Fifteen trials on a small helical binder for a DUF892 family protein

The target here is a DUF892 family protein, quite possibly just one domain of it, and the binder is a 76-residue minibinder built from three helices. Everything below is computed: the structures are models, and each verdict on binding is a prediction scored from those modelled interfaces, with nothing measured in a lab.

Target sequence: MSIDTLHELFVHKLRQQYYIEQELVETLDEMAINATNDRMSQGFADHRDETRTQVQRLEEVFDALGERPETQDVPVLDALEEERQTYERQIEDDDLLDMVYLNAGMMTERIEMTAYEGLSMMATELELDDEVHKPLESNYDEEKSAYRELDTLATASEMKSIWDRLTPS

Starting binder sequence: SLEEEIRRVARELRRAERAYRYYARQLNEIENSDDPEHVKWLRRFRSPEELRRLLSDTAAQIAELRRELEELRRRR

Structure prediction before any mutation:
């Protein structure tokens, strides 16, 4: 199947984002269970609940377009998931594993922010209205907030204690 | 070594205890939350029947790990 128009690319990317959000509900649940830092664990669980709402907002966008809410594979997300699972098998130290979860979360949020920026740019060029723009902007804003929470946690004093333990010299 | 095994089993125990608390909290939200839309979503995500099975399995795992850890510590 070829992609020949901006509208076709937009719908393809929207279906990829729909795949991402549905997969991340499960991934965030797993990270919330396994993270040992309580703020990190709660943050992943809270974002899992937000991600459910984001799936619904994407369904609203599909409805506004008259398109079916189907998924499209995202190989880069599958690769990130496999990488995380590899570290989970290799790492015994809980503090090191929490660092992996922090980085995986931040990488994922940057991917999503970039994807929503692209969707919004295409929606503008296609002259789509607020029924499309508003849900995309809401999802973007939530991903940006989730990234900021992880970034704040990365520099928090309790994470600094963990860094110091891991680098004793 | 014995100390390495003690550390490994203790770590597995902590992880099982965290999982137990997480599932217990989720079941409590389903049973006690006054937000019906949230409860509806949680039930579809992981049913109370699944959660009770996970709690039972995790409790058995915790009991086994606690016995193993106690035995290893006696061997010190």
């Amino acid at each position: 199947m070829s992609i020949d128009t901006l509208h076709e690319l937009f719908v393809h990317k929207l279906r990829q984002q729909y795949y991402i959000e549905q997969e991340l509900v499960e991934t965030l649940d797993e990270m919330a269970i396994n993270a040992t830092n309580d703020r990190m664990s709660q943050g992943f669980a809270d974002h899992r609940d937000e991600t459910r709402t984001q799936v619904q907002r994407l369904e609203e966008v599909f409805d506004a377009l008259g398109e079916r809410p189907e998924t499209q594979d995202v190989p880069v997300l599958d690769a990130l998931e496999e990488e995380r699972q590899t570290y989970e098998r290799q790492i015994e130290d809980d503090d090191l594993l929490d660092m992996v979860y922090l980085n995986a979360g931040m990488m994922t949020e940057r991917i999503e922010m970039t994807a929503y920026e692209g969707l919004s740019m295409m929606a503008t060029e296609l002259e789509l209205d607020d029924e499309v723009h508003k849900p995309l902007e809401s999802n973007y804003d939530e991903e940006k907030s989730a990234y900021r929470e992880l970034d704040t946690l990365a520099t928090a004093s309790e994470m600094k204690s963990i860094w110091d333990r891991l680098t004793p010299s | 070594s014995l100390e390495e095994e003690i550390r490994r089993v203790a770590r597995e125990l902590r992880r099982a205890e965290r999982a137990y608390r997480y599932y217990a909290r989720q079941l409590n939200e389903i049973e006690n939350s006054d937000d019906p839309e949230h409860v509806k979503w949680l039930r579809r995500f992981r049913s109370p029947e699944e959660l009770r099975r996970l709690l039972s399995d995790t409790a058995a795992q915790i009991a086994e790990l606690r016995r193993e850890l106690e035995e290893l510590r006696r061997r010190r």

In the starting model, the binder's first two helices and the loop after them face the target, while the third helix makes no contact. Helix 1 brings a run of arginines to an acidic patch: the binder's Arg11 meets the target's Glu92, and Arg14 and Arg15 both form salt bridges with Asp94. Further along, Arg18 rests on Thr36, Tyr22 hydrogen-bonds to Asp29 and Arg48 while covering Ala32 and Ile33, and Tyr23 also lies against Ile33. From helix 2, Trp41 covers Arg48, Asp49 and Arg52, and Phe45 sits over Val25, Asp29 and Arg48. In the loop, Arg46 pairs with Asp29.

Each trial changes the best design so far, called the parent. A variant predicted to be better becomes the next parent; otherwise the parent stays.

Q: Would R44E tighten or loosen the grip on the target? Arg44 is on the binder's helix 2 and has no steady partner on the target.

A: Tighten it, and by a large margin, according to the prediction. Glu44 forms a salt bridge with the target's Arg52. The likely reason is charge: an acid suits a spot beside a target arginine, where another arginine does not. R44E is carried forward into the new parent.

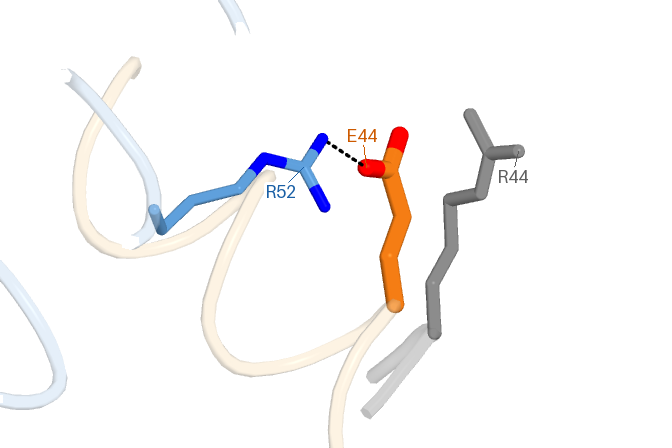
The R44E mutation in close-up beside the target's Arg52, with the old side chain in gray, the new one in orange and the target in blue. Here and below, any dashes link polar atoms that lie close in one sampled model; the description keeps to bonds found in a majority of the models.

Q: Rank H38F against the parent: which binds the target more strongly? His38, on helix 2 of the binder, rests against the target's Asp49.

A: The parent is predicted to bind far more strongly. With Phe38, the modelling no longer settles on an interface it trusts, so there are no new contacts to read. Phenylalanine is nonpolar and has nothing to offer an aspartate, which may be the trouble. The parent keeps His38.

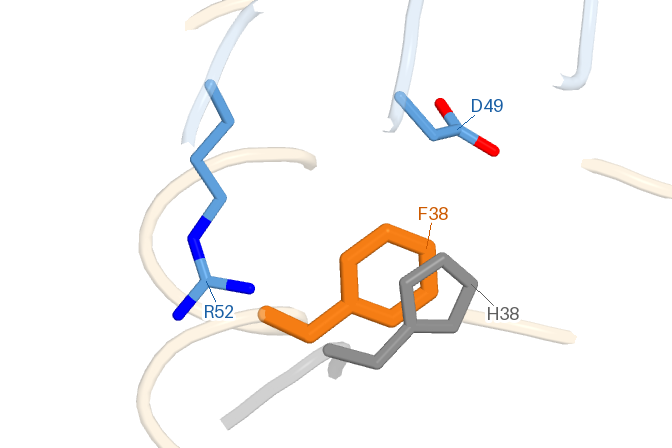
The H38F mutation in close-up, with the target's Asp49 and Arg52.

Q: Explain what R18K + Y23W does to the binding of the binder. Both residues are on helix 1. In the parent, Arg18 sits on the target's Thr36 and forms a salt bridge with Asp94, and Tyr23 lies against Ile33.

A: The pair is predicted to weaken binding. Lys18 keeps only light contact with Ile33, Asn34, Ala35 and Thr36 and loses the salt bridge, while Trp23 still covers Ile33. The lost charge pairing is a plausible cause, but the two mutations came together, so neither can be blamed alone. The parent is unchanged.

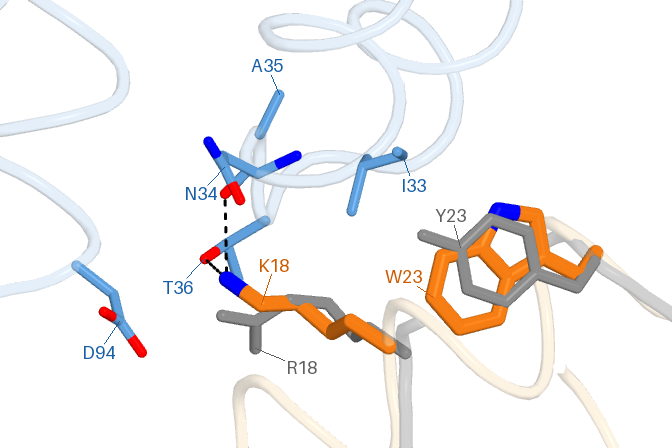
The R18K and Y23W mutations in close-up, with the target's Ile33, Asn34, Ala35, Thr36 and Asp94.

Q: Should I expect R46D to boost binding? Arg46, in the loop after helix 2, forms a salt bridge with the target's Asp29, though it also sits near the target's Arg48, which carries the same charge.

A: No, expect a steep predicted decline. The model finds no dependable interface for the variant. Aspartate reverses the charge, so a pairing with Asp29 would probably become a repulsion, and the nearness of Arg48 does not appear to make up for it. Arg46 stays in the parent.

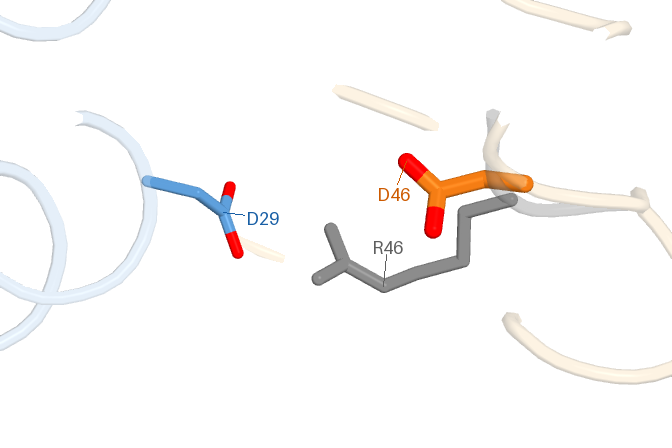
The R46D mutation in close-up near the target's Asp29, with the variant laid onto the earlier design's pose.

Q: Is it true, as my colleague thinks, that the R11H variant binds the target more poorly than the parent? Arg11, on helix 1, has a salt bridge with the target's Glu92, a hydrogen bond to that residue's backbone, and packing against it.

A: No, binding is predicted to be about the same. His11 gives up the salt bridge but keeps both the backbone hydrogen bond and the packing. Those retained contacts may be enough to hold this position steady. With no gain, the parent keeps Arg11 for now.

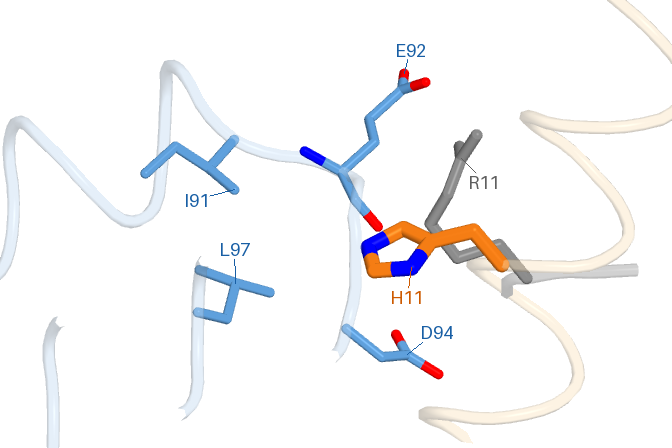
The R11H mutation in close-up, with the target's Ile91, Glu92, Asp94 and Leu97.

Q: Is it correct to say that the F45Y variant outperforms the parent in binding the target? Phe45, on helix 2, covers the target's Val25, Asp29 and Arg48.

A: Incorrect; it is predicted to do worse. Tyr45 covers the same three residues, so the contacts do not explain the drop. One possibility is that the added hydroxyl is a polar group that finds no partner here. Phe45 remains in the parent.

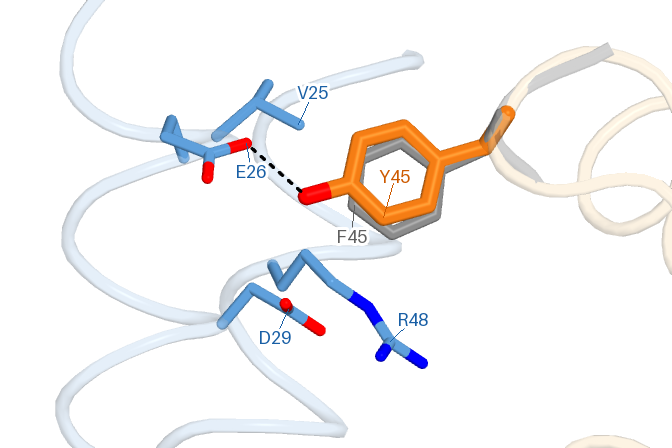
The F45Y mutation in close-up, with the target's Val25, Glu26, Asp29 and Arg48.

Q: Would E44R + E50I + E64A tighten or loosen the grip? Glu44 holds the salt bridge with the target's Arg52, whereas Glu50 and Glu64, both on helix 3, have no steady contact with the target.

A: Loosen it, by a large predicted margin. Arg44 has no steady contact, and neither do Ile50 and Ala64. Losing the charge pairing with Arg52 is the likeliest cause, in keeping with the first trial, though the helix 3 mutations could contribute. The parent keeps all three glutamates.

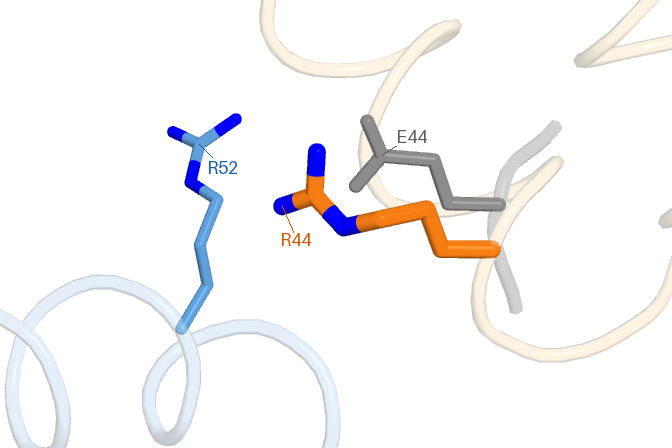
The E44R mutation in close-up, with the target's Arg52.

Q: Rank R11H + Y22F against the parent: which binds more strongly? Arg11 has its salt bridge, backbone hydrogen bond and packing at the target's Glu92. Tyr22, also on helix 1, hydrogen-bonds to Asp29 and Arg48 and covers Asp29, Ala32 and Ile33.

A: The variant is predicted to be stronger. His11 again keeps the backbone hydrogen bond and packing at Glu92. Phe22 gives up its hydrogen bonds and covers Ala32, Ile33 and Ala45, while the unchanged Arg18 gains a hydrogen bond to the backbone of Asn34. Since R11H alone made no difference, Y22F probably matters more, perhaps because a purely nonpolar ring suits these nonpolar neighbors, but an effect of the pair is possible. Both mutations go into the new parent.

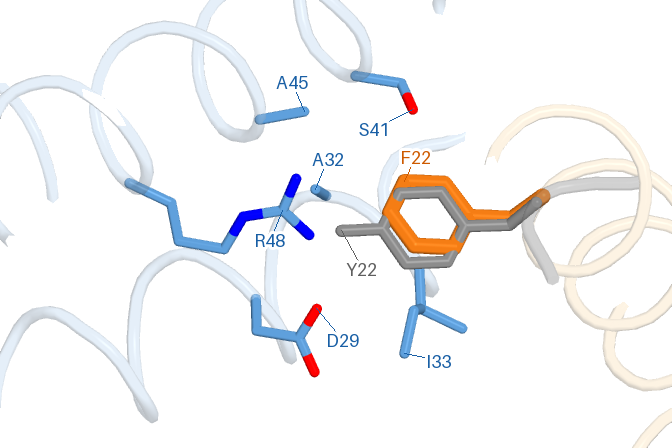
The Y22F mutation in close-up, with the target's Asp29, Ala32, Ile33, Ser41, Ala45 and Arg48.

Q: Explain what R21K + H38Q + F45L does to the binding of the binder. Arg21, on helix 1, has no steady contact; on helix 2, His38 rests on the target's Asp49, and Phe45 covers Val25, Asp29 and Arg48.

A: It is predicted to strengthen binding. Gln38 now hydrogen-bonds to Asp49, Lys21 only grazes the target's Asp38, and Leu45 covers Arg48 alone. Phe22 also loses its contact with Ala45. The new hydrogen bond is the clearest gain, but the trial cannot divide the credit among the three mutations. All three are carried forward.

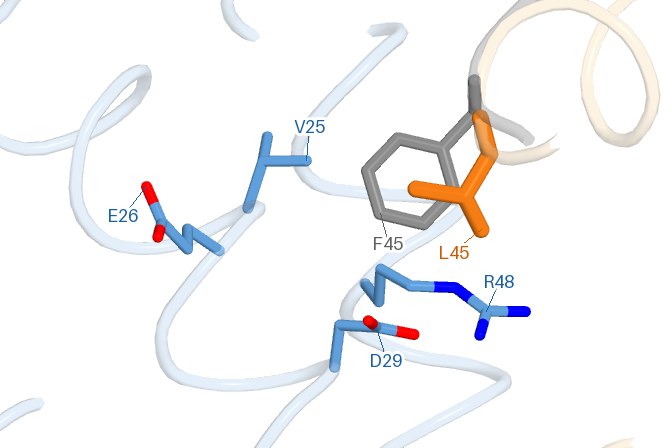
The F45L mutation in close-up, with the target's Val25, Glu26, Asp29 and Arg48.

Q: Should I expect E44I + L45A to boost binding? These are neighbors on helix 2: Glu44 pairs with the target's Arg52, and Leu45 covers Arg48.

A: No, expect a large predicted decline. The model offers no interface worth trusting. Isoleucine cannot form a salt bridge and alanine has little surface to cover an arginine, so either change could hurt, and the trial does not separate them. The parent stands.

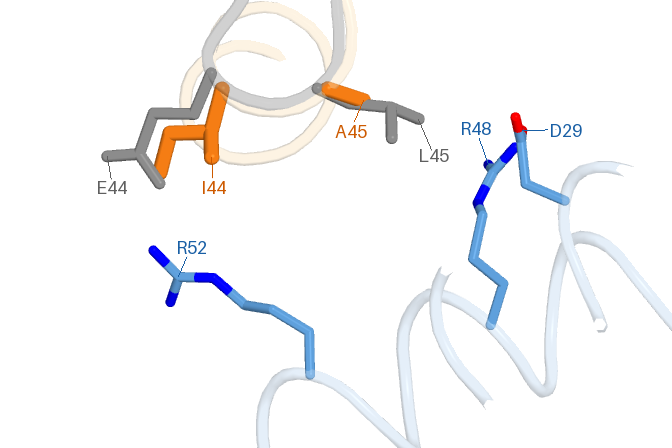
The E44I and L45A mutations in close-up, with the target's Asp29, Arg48 and Arg52 and the variant laid onto the earlier design's pose.

Q: Is it true, as my colleague thinks, that the Y23F variant binds more poorly than the parent? Tyr23, on helix 1, lies against the target's Ile33.

A: No, binding is predicted to be comparable. Phe23 covers Ile33 just as the tyrosine does. The aromatic ring is probably what counts here, with the hydroxyl adding little. The parent keeps Tyr23.

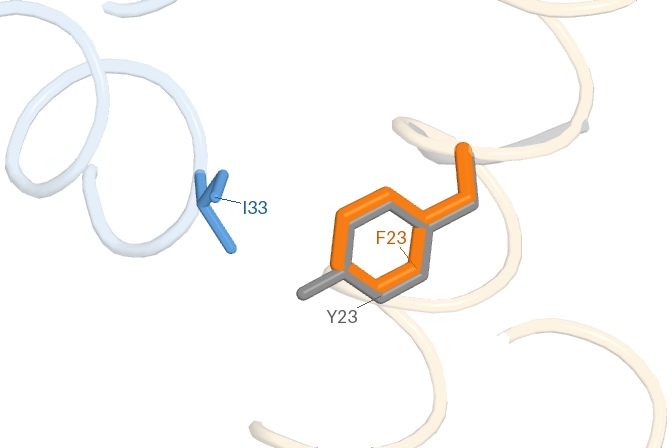
The Y23F mutation in close-up, with the target's Ile33.

Q: Is it correct to say that the R14N + W41Y variant outperforms the parent? On helix 1, Arg14 has a salt bridge and packing with the target's Asp94 and a hydrogen bond to the backbone of Glu92. On helix 2, Trp41 covers Val25, Asp49 and Arg52 and hydrogen-bonds to Asp49.

A: Incorrect; it is predicted to fall far behind. No reliable interface emerges from the model. Asparagine lacks the charge to pair with Asp94, and tyrosine is smaller than tryptophan; either loss, or both, may be responsible. The parent is unchanged.

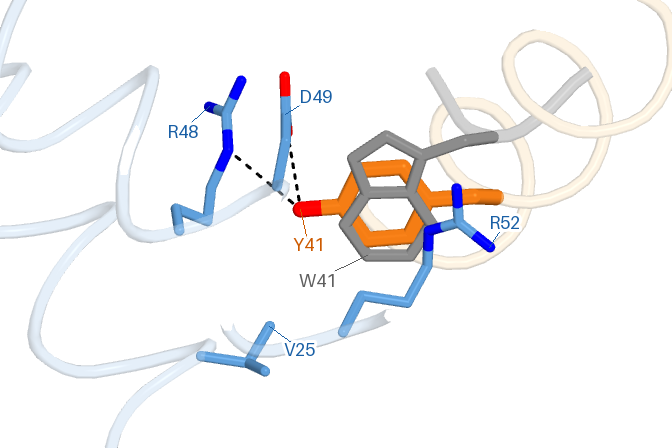
The W41Y mutation in close-up, with the target's Val25, Arg48, Asp49 and Arg52.

Q: Would R14M + R15Q + L45I tighten or loosen the grip? Arg14 is engaged with Asp94 and the backbone of Glu92, Arg15 hydrogen-bonds to the target's Asn34, and Leu45 covers Arg48.

A: Loosen it, again by a large predicted margin, with the modelled interface too uncertain to interpret. Two positive charges vanish from the side facing the target's acids, which is a likely cause, but the swap at 45 could also play a part. The parent retains all three residues.

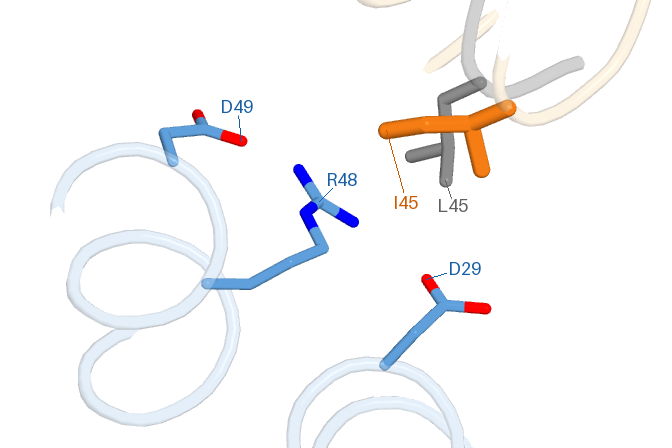
The L45I mutation in close-up, with the target's Asp29, Arg48 and Asp49.

Q: Rank S56A against the parent: which binds more strongly? Ser56 is on helix 3 and has no steady contact with the target.

A: Neither; the prediction puts them level. Ala56 has no steady contact either, so a small swap away from the interface plausibly leaves binding alone. Ser56 stays.

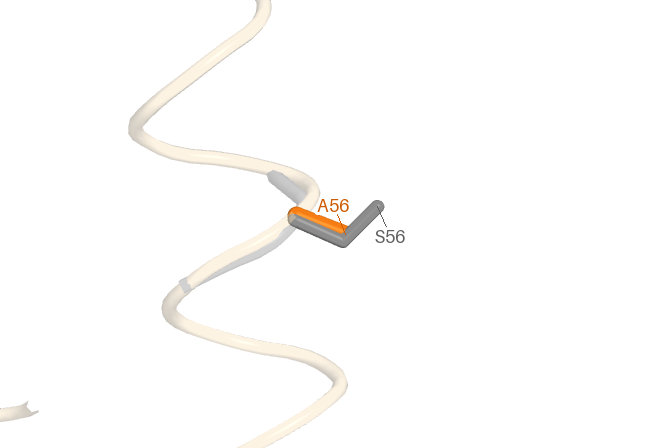
The S56A mutation in close-up, where no target residue is close enough to be drawn.

Q: Explain what Y23F + E31Q does to the binding of the binder. Tyr23 lies against the target's Ile33, and Glu31, also on helix 1, has no steady contact.

A: It is predicted to leave binding about the same. Phe23 still covers Ile33, and Gln31 makes no steady contact. This fits the earlier Y23F result and suggests that the charge at 31 matters little to the target. The parent remains as it was.

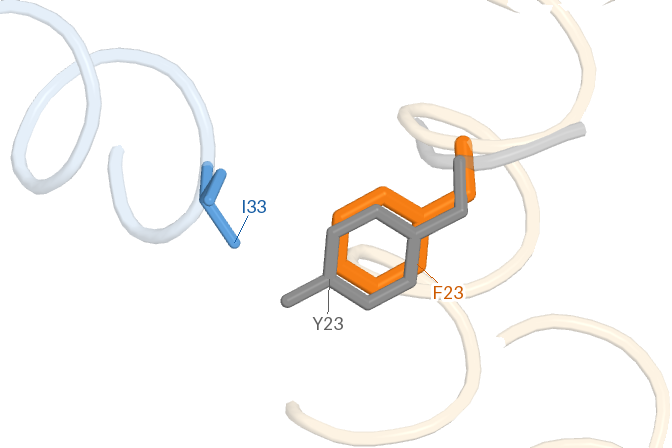
The Y23F mutation in close-up, with the target's Ile33.

The best design overall is therefore the parent that came out of R21K + H38Q + F45L, which also carries R44E, R11H and Y22F. It is predicted to bind far better than the starting design.

Final binder sequence: SLEEEIRRVAHELRRAERAYKFYARQLNEIENSDDPEQVKWLRELRSPEELRRLLSDTAAQIAELRRELEELRRRR

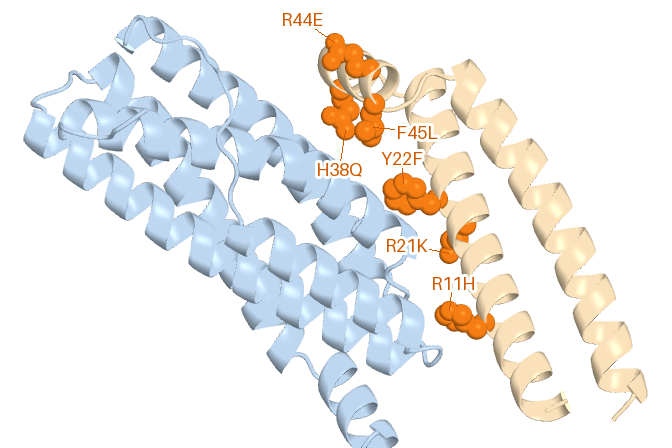
The whole final complex, with the target in pale blue, the binder in pale orange, and the side chains that differ from the start as orange spheres.

What does this target want from a binder? The predictions favor positive charge on helix 1 facing the target's Glu92, Asp94 and Asn34. Arginine at 14, 15 and 18 fills that role, although each was replaced only alongside other mutations. Position 11 is more forgiving, since histidine does as well as arginine.

Nearby, the target's Ala32 and Ile33 favor aromatic cover. Phenylalanine looks good at 22, and tyrosine and phenylalanine are interchangeable at 23.

On helix 2, position 44 wants an acid for Arg52: glutamate is favored, and arginine is not. Position 38 wants a polar side chain for Asp49, with glutamine in the best design and phenylalanine strongly disfavored. Tryptophan at 41 is worth keeping, though its one replacement came with the loss of Arg14. Position 45 accepts phenylalanine or leucine; tyrosine is worse, and alanine and isoleucine appeared only in combinations that failed badly in the model. In the loop, Arg46 should keep its positive charge for Asp29.

The main things to avoid are reversing a charge that already has a partner and placing a nonpolar side chain against a charged target residue that needs a polar one. Helix 3 made no contact in any model, so changes there are less likely to improve the interface directly.